The target is a CBS domain-containing protein from Frondihabitans, possibly just one domain of it: MLDESGPDSWLVRRHDSSPPEALVEAFARGYKLTAWSLVESERHPLGVYTSKELAETAWWRHRDSSEDA

The starting design is an 80-residue minibinder: SYLARQAARQADAIFLRLAGVDPLGPSRRTRIRELKRILADLERLERNPNASDETRAFVQEMRRYVKEMIAYNEAALAAQ

Modelled complex:
């Protein structure tokens, strides 16, 4: 789910009370996705998307692929 | 003008190519290669004298992020 954290930012969570796993931010003419962490040095860019929903979907695909490794 | 609109369309096309780079693609090496092609096209478009200030700012924003993506993926590849 996308949890609005500012006018141009959304946190990606499994549930309303879950810790955030990713951050979606407005970027250029679309959105950028960042793997989120409390430790800033562990945050990293994942990609650019034309909608917030595509960015969230890409995060869950990323998580599924990492679990398969 | 016509030439300024063409530069803007080229910038939009590059954005769509960037949005098409799959972070879960079959190899990180392939991802880096495509990002470097996109970076080269962005740098070329940044030098286009017909690009508007708005288009130039858009291109510069993409260029900065693409450099971050390349740096991350190269570091991750070296750690494998």
């Amino acid at each position: 789910m996308l949890d609005e954290s500012g006018p141009d930012s959304w946190l990606v969570r499994r549930h309303d009370s879950s810790p955030p796993e990713a951050l979606v931010e407005a970027f250029a003419r679309g959105y950028k996705l960042t793997a989120w962490s409390l430790v800033e040095s562990e945050r990293h860019p994942l990609g650019v998307y034309t909608s917030k929903e595509l960015a969230e979907t890409a995060w869950w695909r990323h998580r599924d692929s990492s679990e398969d490794a | 003008s016509y030439l300024a609109r063409q530069a803007a369309r080229q910038a939009d096309a590059i954005f769509l190519r960037l949005a098409g780079v799959d972070p879960l693609g079959p190899s990180r090496r392939t991802r880096i290669r495509e990002l470097k092609r996109i970076l080269a096209d962005l740098e070329r478009l940044e030098r286009n004298p017909n690009a508007s200030d708005e288009t130039r700012a858009f291109v510069q924003e993409m260029r900065r992020y693409v450099k971050e993506m390349i740096a991350y993926n190269e570091a991750a590849l070296a750690a494998q």

The target site combines a loop, F27 to G30, with strand residues Y31, K32 and H44 to Y49, plus T50 and the helical R61. The binder meets it mainly through helices 1 and 3. Each round mutates the parent, the best binder so far. All structures and binding changes here are computational predictions, not experimental observations.

## Round 1: E54W and M69S

On binder helix 3, E54 has no steady target contact, while M69 rests on target P45. How does the E54W, M69S variant bind compared with the parent?

Prediction: It binds about as the parent does, and neither mutation is kept. W54 reaches target R29 and binder E68 meets P45, but S69 only grazes that proline, and binder Y65 and Y72 lose some contacts. Gains and losses may cancel.

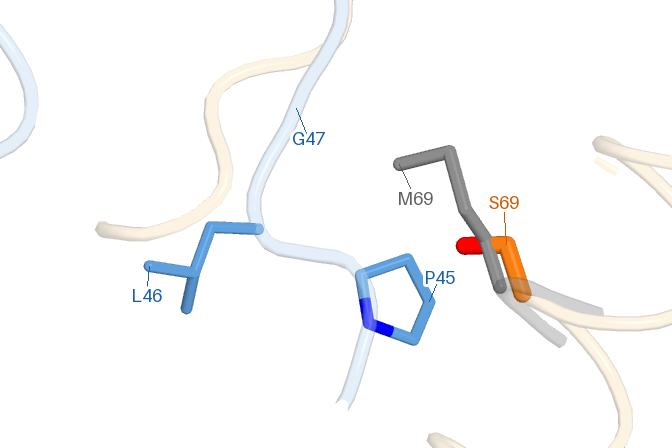
M69S beside target P45, L46 and G47, with the old side chain gray, the new one orange and target residues blue. Each close-up shows one of several predicted models, with close polar atoms joined by dashes; the text follows the consensus of the predictions, so the two can differ.

## Round 2: E61F

Binder E61, on helix 3, lies against target F27 and A28 and hydrogen-bonds to the A28 backbone. Does E61F strengthen, weaken or preserve binding?

Prediction: Weakens it greatly, by this estimate, so E61 stays. No reliable bound arrangement emerges. Phenylalanine cannot make the side-chain hydrogen bond, and its ring may crowd the target loop.

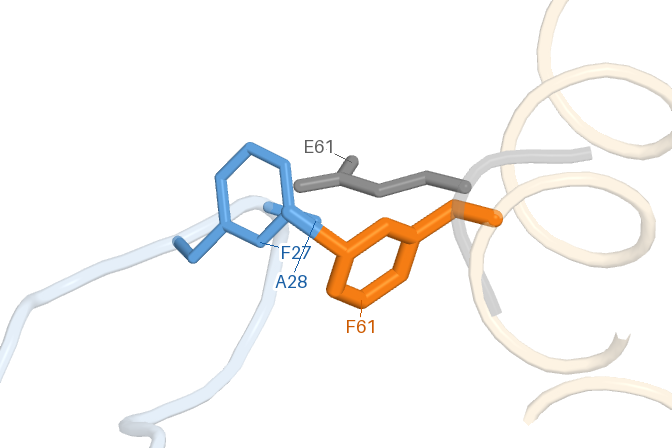
E61F beside target F27 and A28.

## Round 3: Q6L

Binder Q6, on helix 1, makes no lasting contact with the target. Would Q6L be a stronger or a weaker candidate?

Prediction: Neither; it seems equivalent, and the parent stands. Leucine does not engage the target either, probably because this position lies outside the interface.

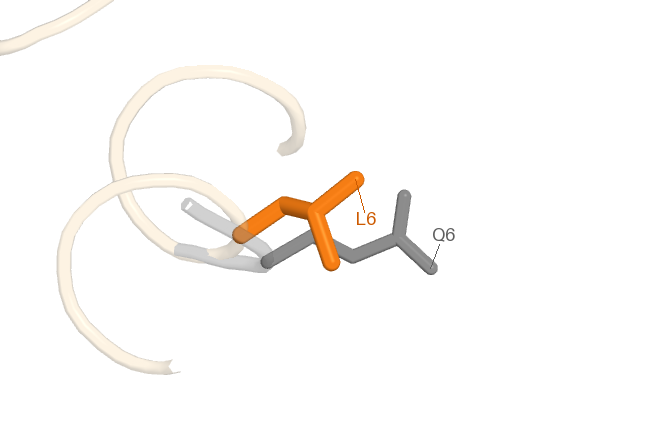
Q6L, with no target residue near enough to draw.

## Round 4: F15S, A19E and L24T

On binder helix 1, F15 covers target A28, R29, G30 and V48, and A19 touches V48. Binder loop residue L24 meets target R61 and H62. If you ordered the F15S, A19E, L24T variant, should you expect better or worse binding?

Prediction: Worse; modelled binding drops, and the parent stays. The variant cannot be placed with confidence. Making three nonpolar contacts polar probably costs hydrophobic packing, though their separate effects are unknown.

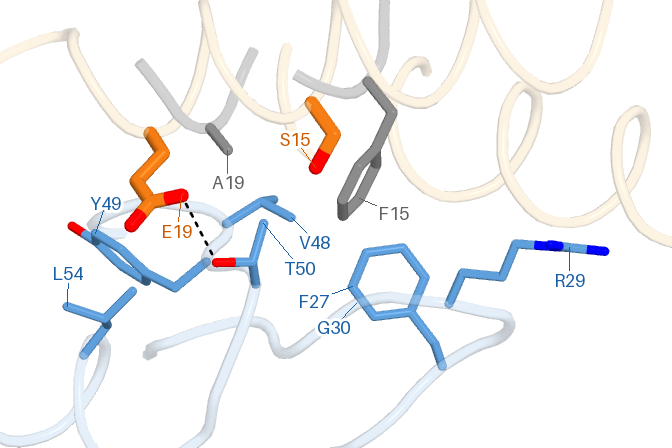
F15S and A19E near target R29, G30, V48 and T50.

## Round 5: Y65W

Binder Y65, on helix 3, nestles among target F27, K32, P45, G47 and V48, hydrogen-bonding to the L33 and G47 backbones. Does Y65W lose affinity?

Prediction: No, computed affinity is about the same, and the parent keeps tyrosine. Tryptophan touches target F27, K32, P45 and V48 without either hydrogen bond. Its broader ring may compensate for them.

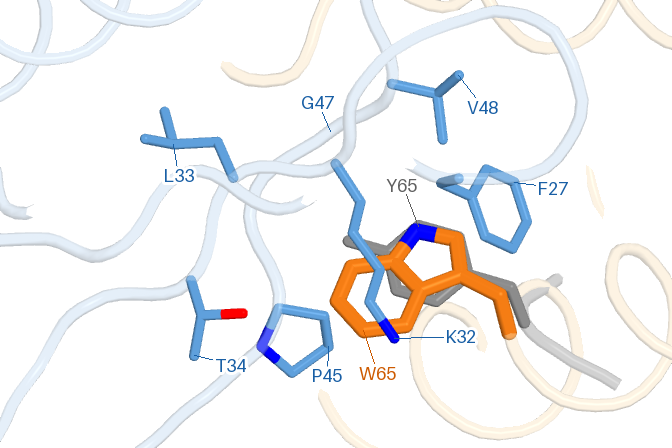
Y65W among target F27, K32, L33, P45, G47 and V48.

## Round 6: F15V and L16T

Binder F15 spans target A28 to G30 and V48, while its neighbor L16 just brushes target T50. How does the F15V, L16T variant compare with the parent?

Prediction: It is expected to bind more weakly and is set aside. Its bound position is uncertain. Valine may be too short to bridge loop and strand, and both new residues are beta-branched, which tends to destabilize helices.

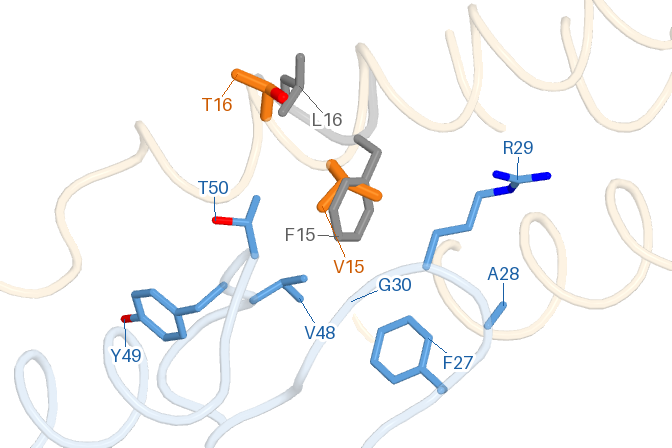
F15V and L16T near target A28, R29, G30, V48 and T50.

## Round 7: F58W, Y65A and Y72L

Along binder helix 3, F58 touches target A28 and R29, Y65 sits between F27 and the P45 strand, and Y72 touches H44 and P45, hydrogen-bonding to H44. Would F58W, Y65A and Y72L make a stronger or a weaker candidate?

Prediction: Much weaker, it seems, so none is kept. No dependable complex emerges. Losing two tyrosine rings and their hydrogen bonds is a plausible cause, although the bulkier W58 could contribute.

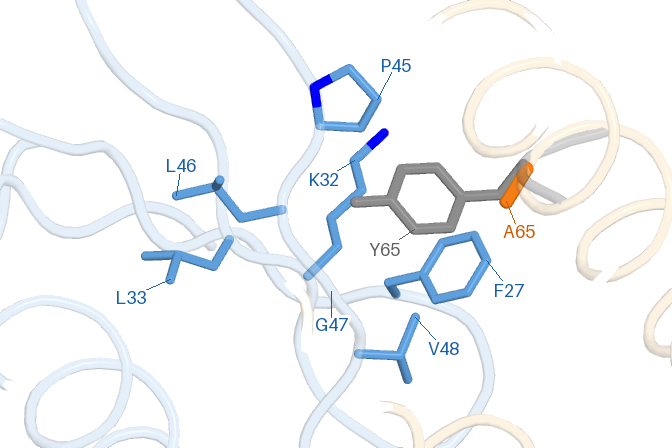
Y65A laid onto the parent's pose, near target F27, K32, P45 and V48.

## Round 8: A19M and P23W

Binder A19 touches target V48, and P23, in the loop after helix 1, touches target L46. Do A19M and P23W strengthen, weaken or preserve binding?

Prediction: Preserve it, by this estimate, and the parent stands. M19 reaches target V48 and T50. W23 trades target L46 for G47, Y49 and a hydrogen bond to the V48 backbone, while binder L24 adds target A58. These extra contacts do not explain the unchanged result.

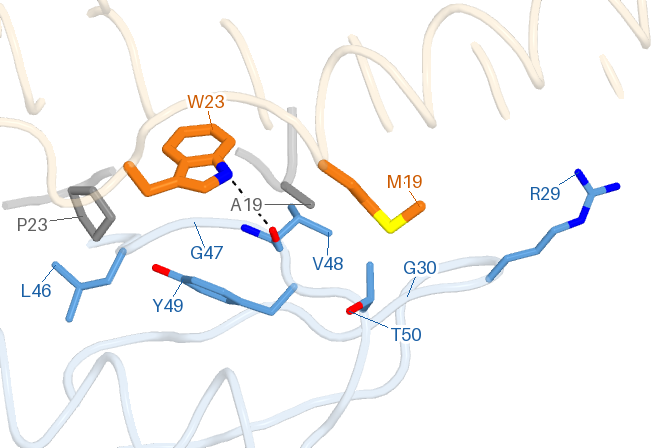
A19M and P23W beside target L46 to T50.

## Round 9: F15V and Y65Q

Binder F15 and Y65 each touch both the target's F27 to G30 loop and V48. Before ordering the F15V, Y65Q variant, would you expect it to bind better or worse?

Prediction: Far worse; computed binding drops sharply, and both rings stay. The variant finds no convincing placement, perhaps because both contacting helices lose an aromatic anchor at once.

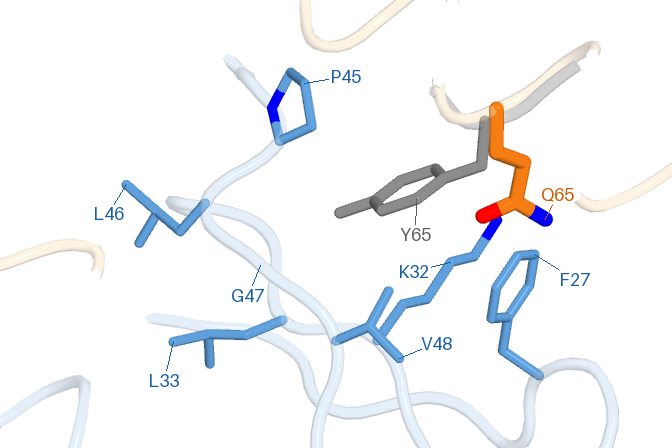
Y65Q laid onto the parent's pose, near target F27, K32, P45 and V48.

## Round 10: D12W, F15L and Y65L

Binder D12, on helix 1, forms a salt bridge with target R29, while F15 and Y65 share target V48. Does the D12W, F15L, Y65L variant lose affinity?

Prediction: Yes, predicted affinity is lost, and the parent remains. The new contacts cannot be assigned reliably. Leucine may be a poor substitute for a flat ring, but removing the salt bridge could also matter.

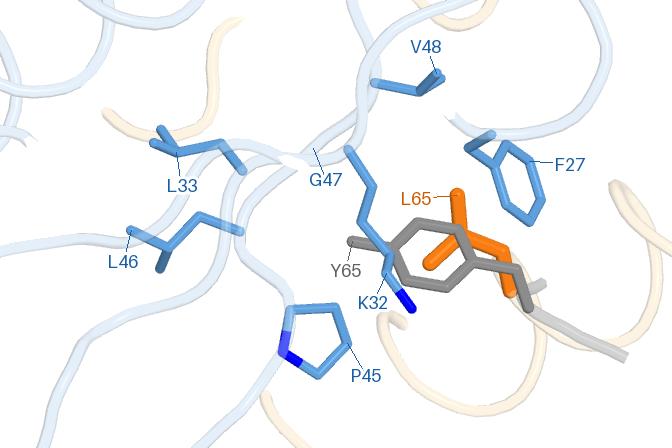
Y65L near target F27, K32, P45 and V48.

## Round 11: D22Y

Binder D22, at the end of helix 1, only grazes target R61. How does D22Y bind compared with the parent?

Prediction: It is expected to bind more tightly and becomes the parent. Y22 lies against target L46 and G47, while binder L24 leaves target R61 and H62. The ring probably buries strand surface that a short, charged aspartate cannot.

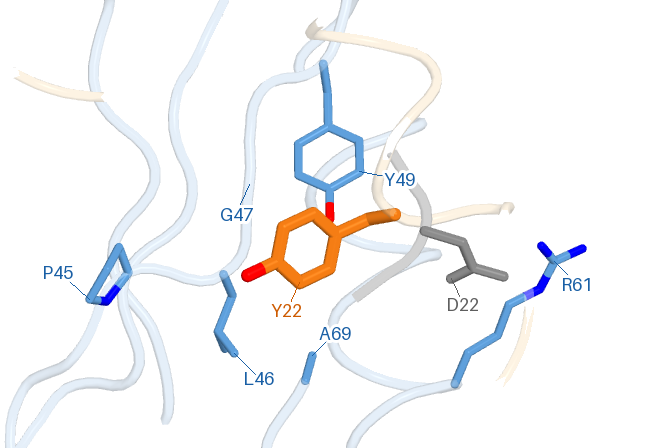
D22Y near target L46, G47, Y49 and R61.

## Round 12: L16D, F58M and M69A

Binder L16 brushes target T50, F58 rests on target A28 and R29, and M69 meets target P45. Do L16D, F58M and M69A strengthen, weaken or preserve binding?

Prediction: Strengthen it, by this estimate, and all three carry forward. D16 has no steady contact, M58 keeps both partners, and A69 hardly reaches P45. Binder D12 and M62 gain packing against target R29 and F27 respectively, while binder E61 loses its packing against A28. The helices may settle better around the target loop, but no single mutation can be credited.

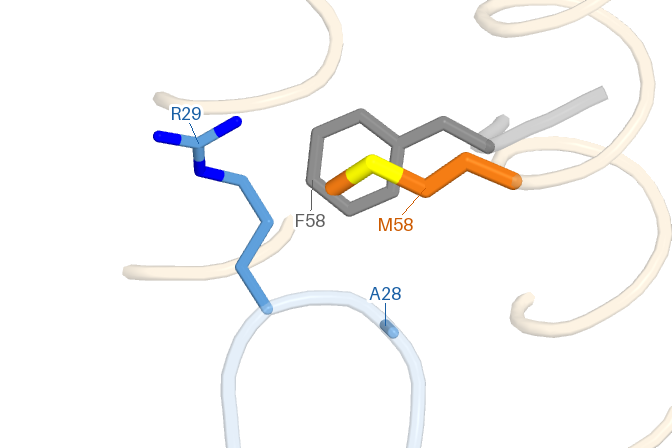
F58M beside target A28 and R29.

## Round 13: Y65R

Binder Y65 now touches target F27, K32, P45, G47 and V48 and hydrogen-bonds to the G47 backbone. Would Y65R be a stronger or a weaker candidate?

Prediction: Much weaker, it seems, so tyrosine stays. No trustworthy bound structure results. Arginine probably suffers from bringing positive charge to a largely nonpolar patch beside target K32.

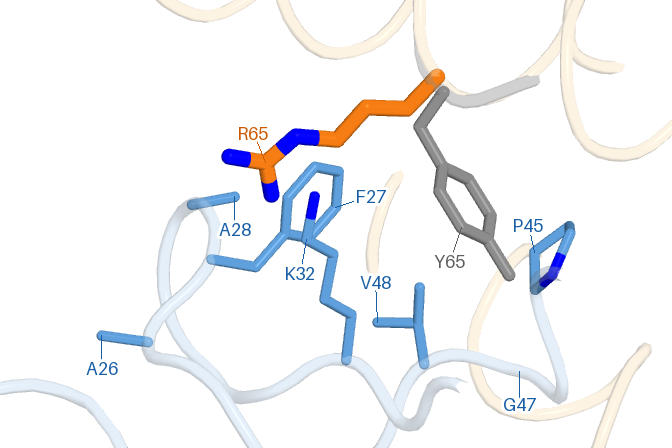
Y65R laid onto the parent's pose, near target F27, K32, P45 and V48.

## Round 14: D12E and Y65W

Binder D12 touches target R29 and forms a salt bridge with it, while Y65 fills the patch between target F27 and P45. Would an order for the D12E, Y65W variant bring a better or a worse binder?

Prediction: Better; modelled binding improves, and this becomes the parent. E12 touches R29 without the salt bridge, and W65 keeps tyrosine's packing partners without its hydrogen bond. Binder Y22, M62 and A69 gain target Y49, A28 and P45 respectively. Binder M58 leaves R29, and binder R28 loses a salt bridge to target E67.

Closer packing may outweigh the lost polar contacts. Since Y65W alone is neutral in round 5, the gain may depend on E12 or on the mutations adopted in between.

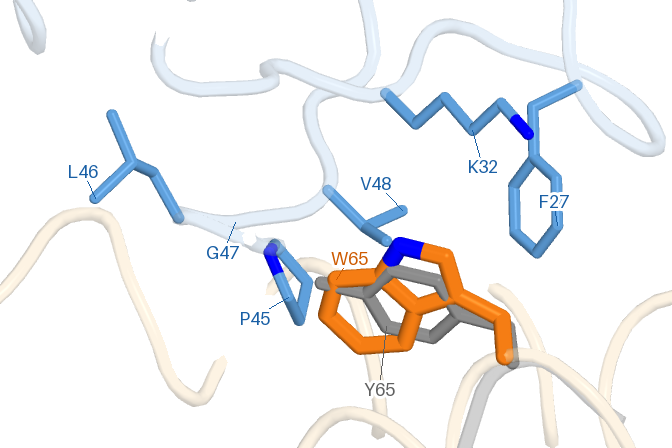
Y65W among target F27, K32, P45, G47 and V48.

## Round 15: M62L, W65V and A69M

On binder helix 3, M62 touches target F27 and A28, W65 spans F27, K32 and the P45 strand, and A69 meets P45. Does the M62L, W65V, A69M variant lose affinity?

Prediction: Yes, much of the predicted affinity is lost, and the parent stays. L62 retains only target F27, and V65 only F27 and P45. M69 adds target G47, binder Y72 shifts from P45 to L46, and binder E61 loses its hydrogen bond to A28. Valine probably leaves a gap, though the other mutations may share the blame.

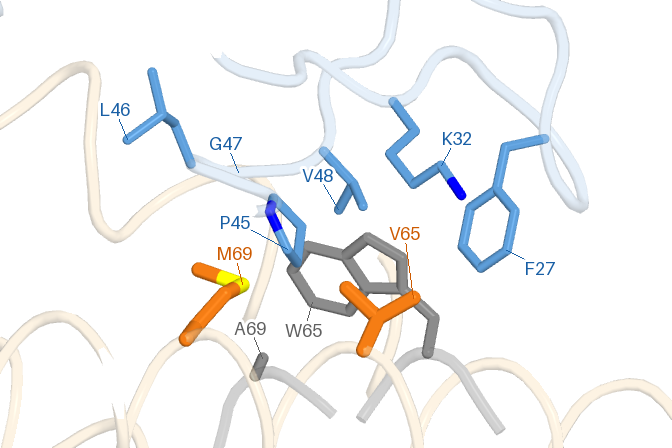
W65V and A69M near target F27, K32, P45, G47 and V48.

## Round 16: W65E and K67R

Binder W65 covers target F27, K32, P45, G47 and V48, while K67, on the same helix, has no steady partner. How does the W65E, K67R variant bind compared with the parent?

Prediction: It is expected to bind more weakly and is not kept. E65 touches target F27 and forms a salt bridge with K32, while R67 stays unengaged. Binder P23 and M58 gain target Y49 and R29, but M62 and A69 lose A28 and P45. A charge pair apparently cannot replace the ring's broad packing.

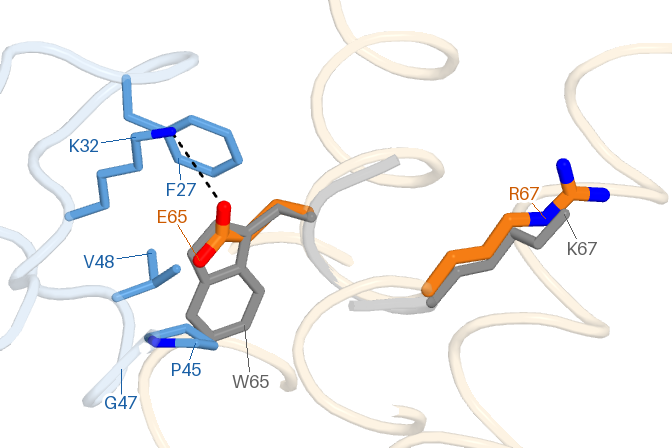
W65E and K67R with target F27, K32, P45, G47 and V48.

## What the target wants

The best design overall comes from round 14: SYLARQAARQAEAIFDRLAGVYPLGPSRRTRIRELKRILADLERLERNPNASDETRAMVQEMRRWVKEAIAYNEAALAAQ

It carries D12E, L16D, D22Y, F58M, Y65W and M69A. It is predicted to bind far better than the starting design, with a confidently modelled interface.

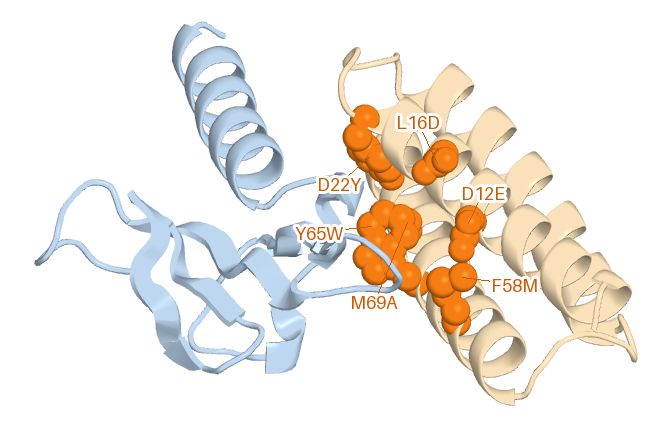
The final complex, with the target pale blue, the binder pale orange and side chains that differ from the start as orange spheres.

The predictions favor aromatic rings across the target's F27 to G30 loop and H44 to Y49 strand. Binder position 65 suits tryptophan or tyrosine, F15 bridges loop and strand, and Y22, the only improvement isolated by a single mutation, covers target L46, G47 and Y49. Binder E61 appears worth keeping for its hydrogen bond to the target's A28 backbone.

The supporting positions are less directly tested. Binder Y72 meets target H44 and P45, methionines 58 and 62 line the target loop, L18 and A19 cover target V48, and alanine suffices at binder position 69. Acidic binder residues 12 and 16 flank target R29, with D16 forming a salt bridge in the final model that is absent in round 12.

The predictions argue against phenylalanine at binder position 61 and against small, aliphatic or polar replacements for the rings at 15 and 65, including either charge at 65. Every variant lacking one of those rings fares worse, though most carry other mutations too. Extra bulk around the edges does not reliably help, so the favored approach is to preserve the central rings and extend their packing along the target strand.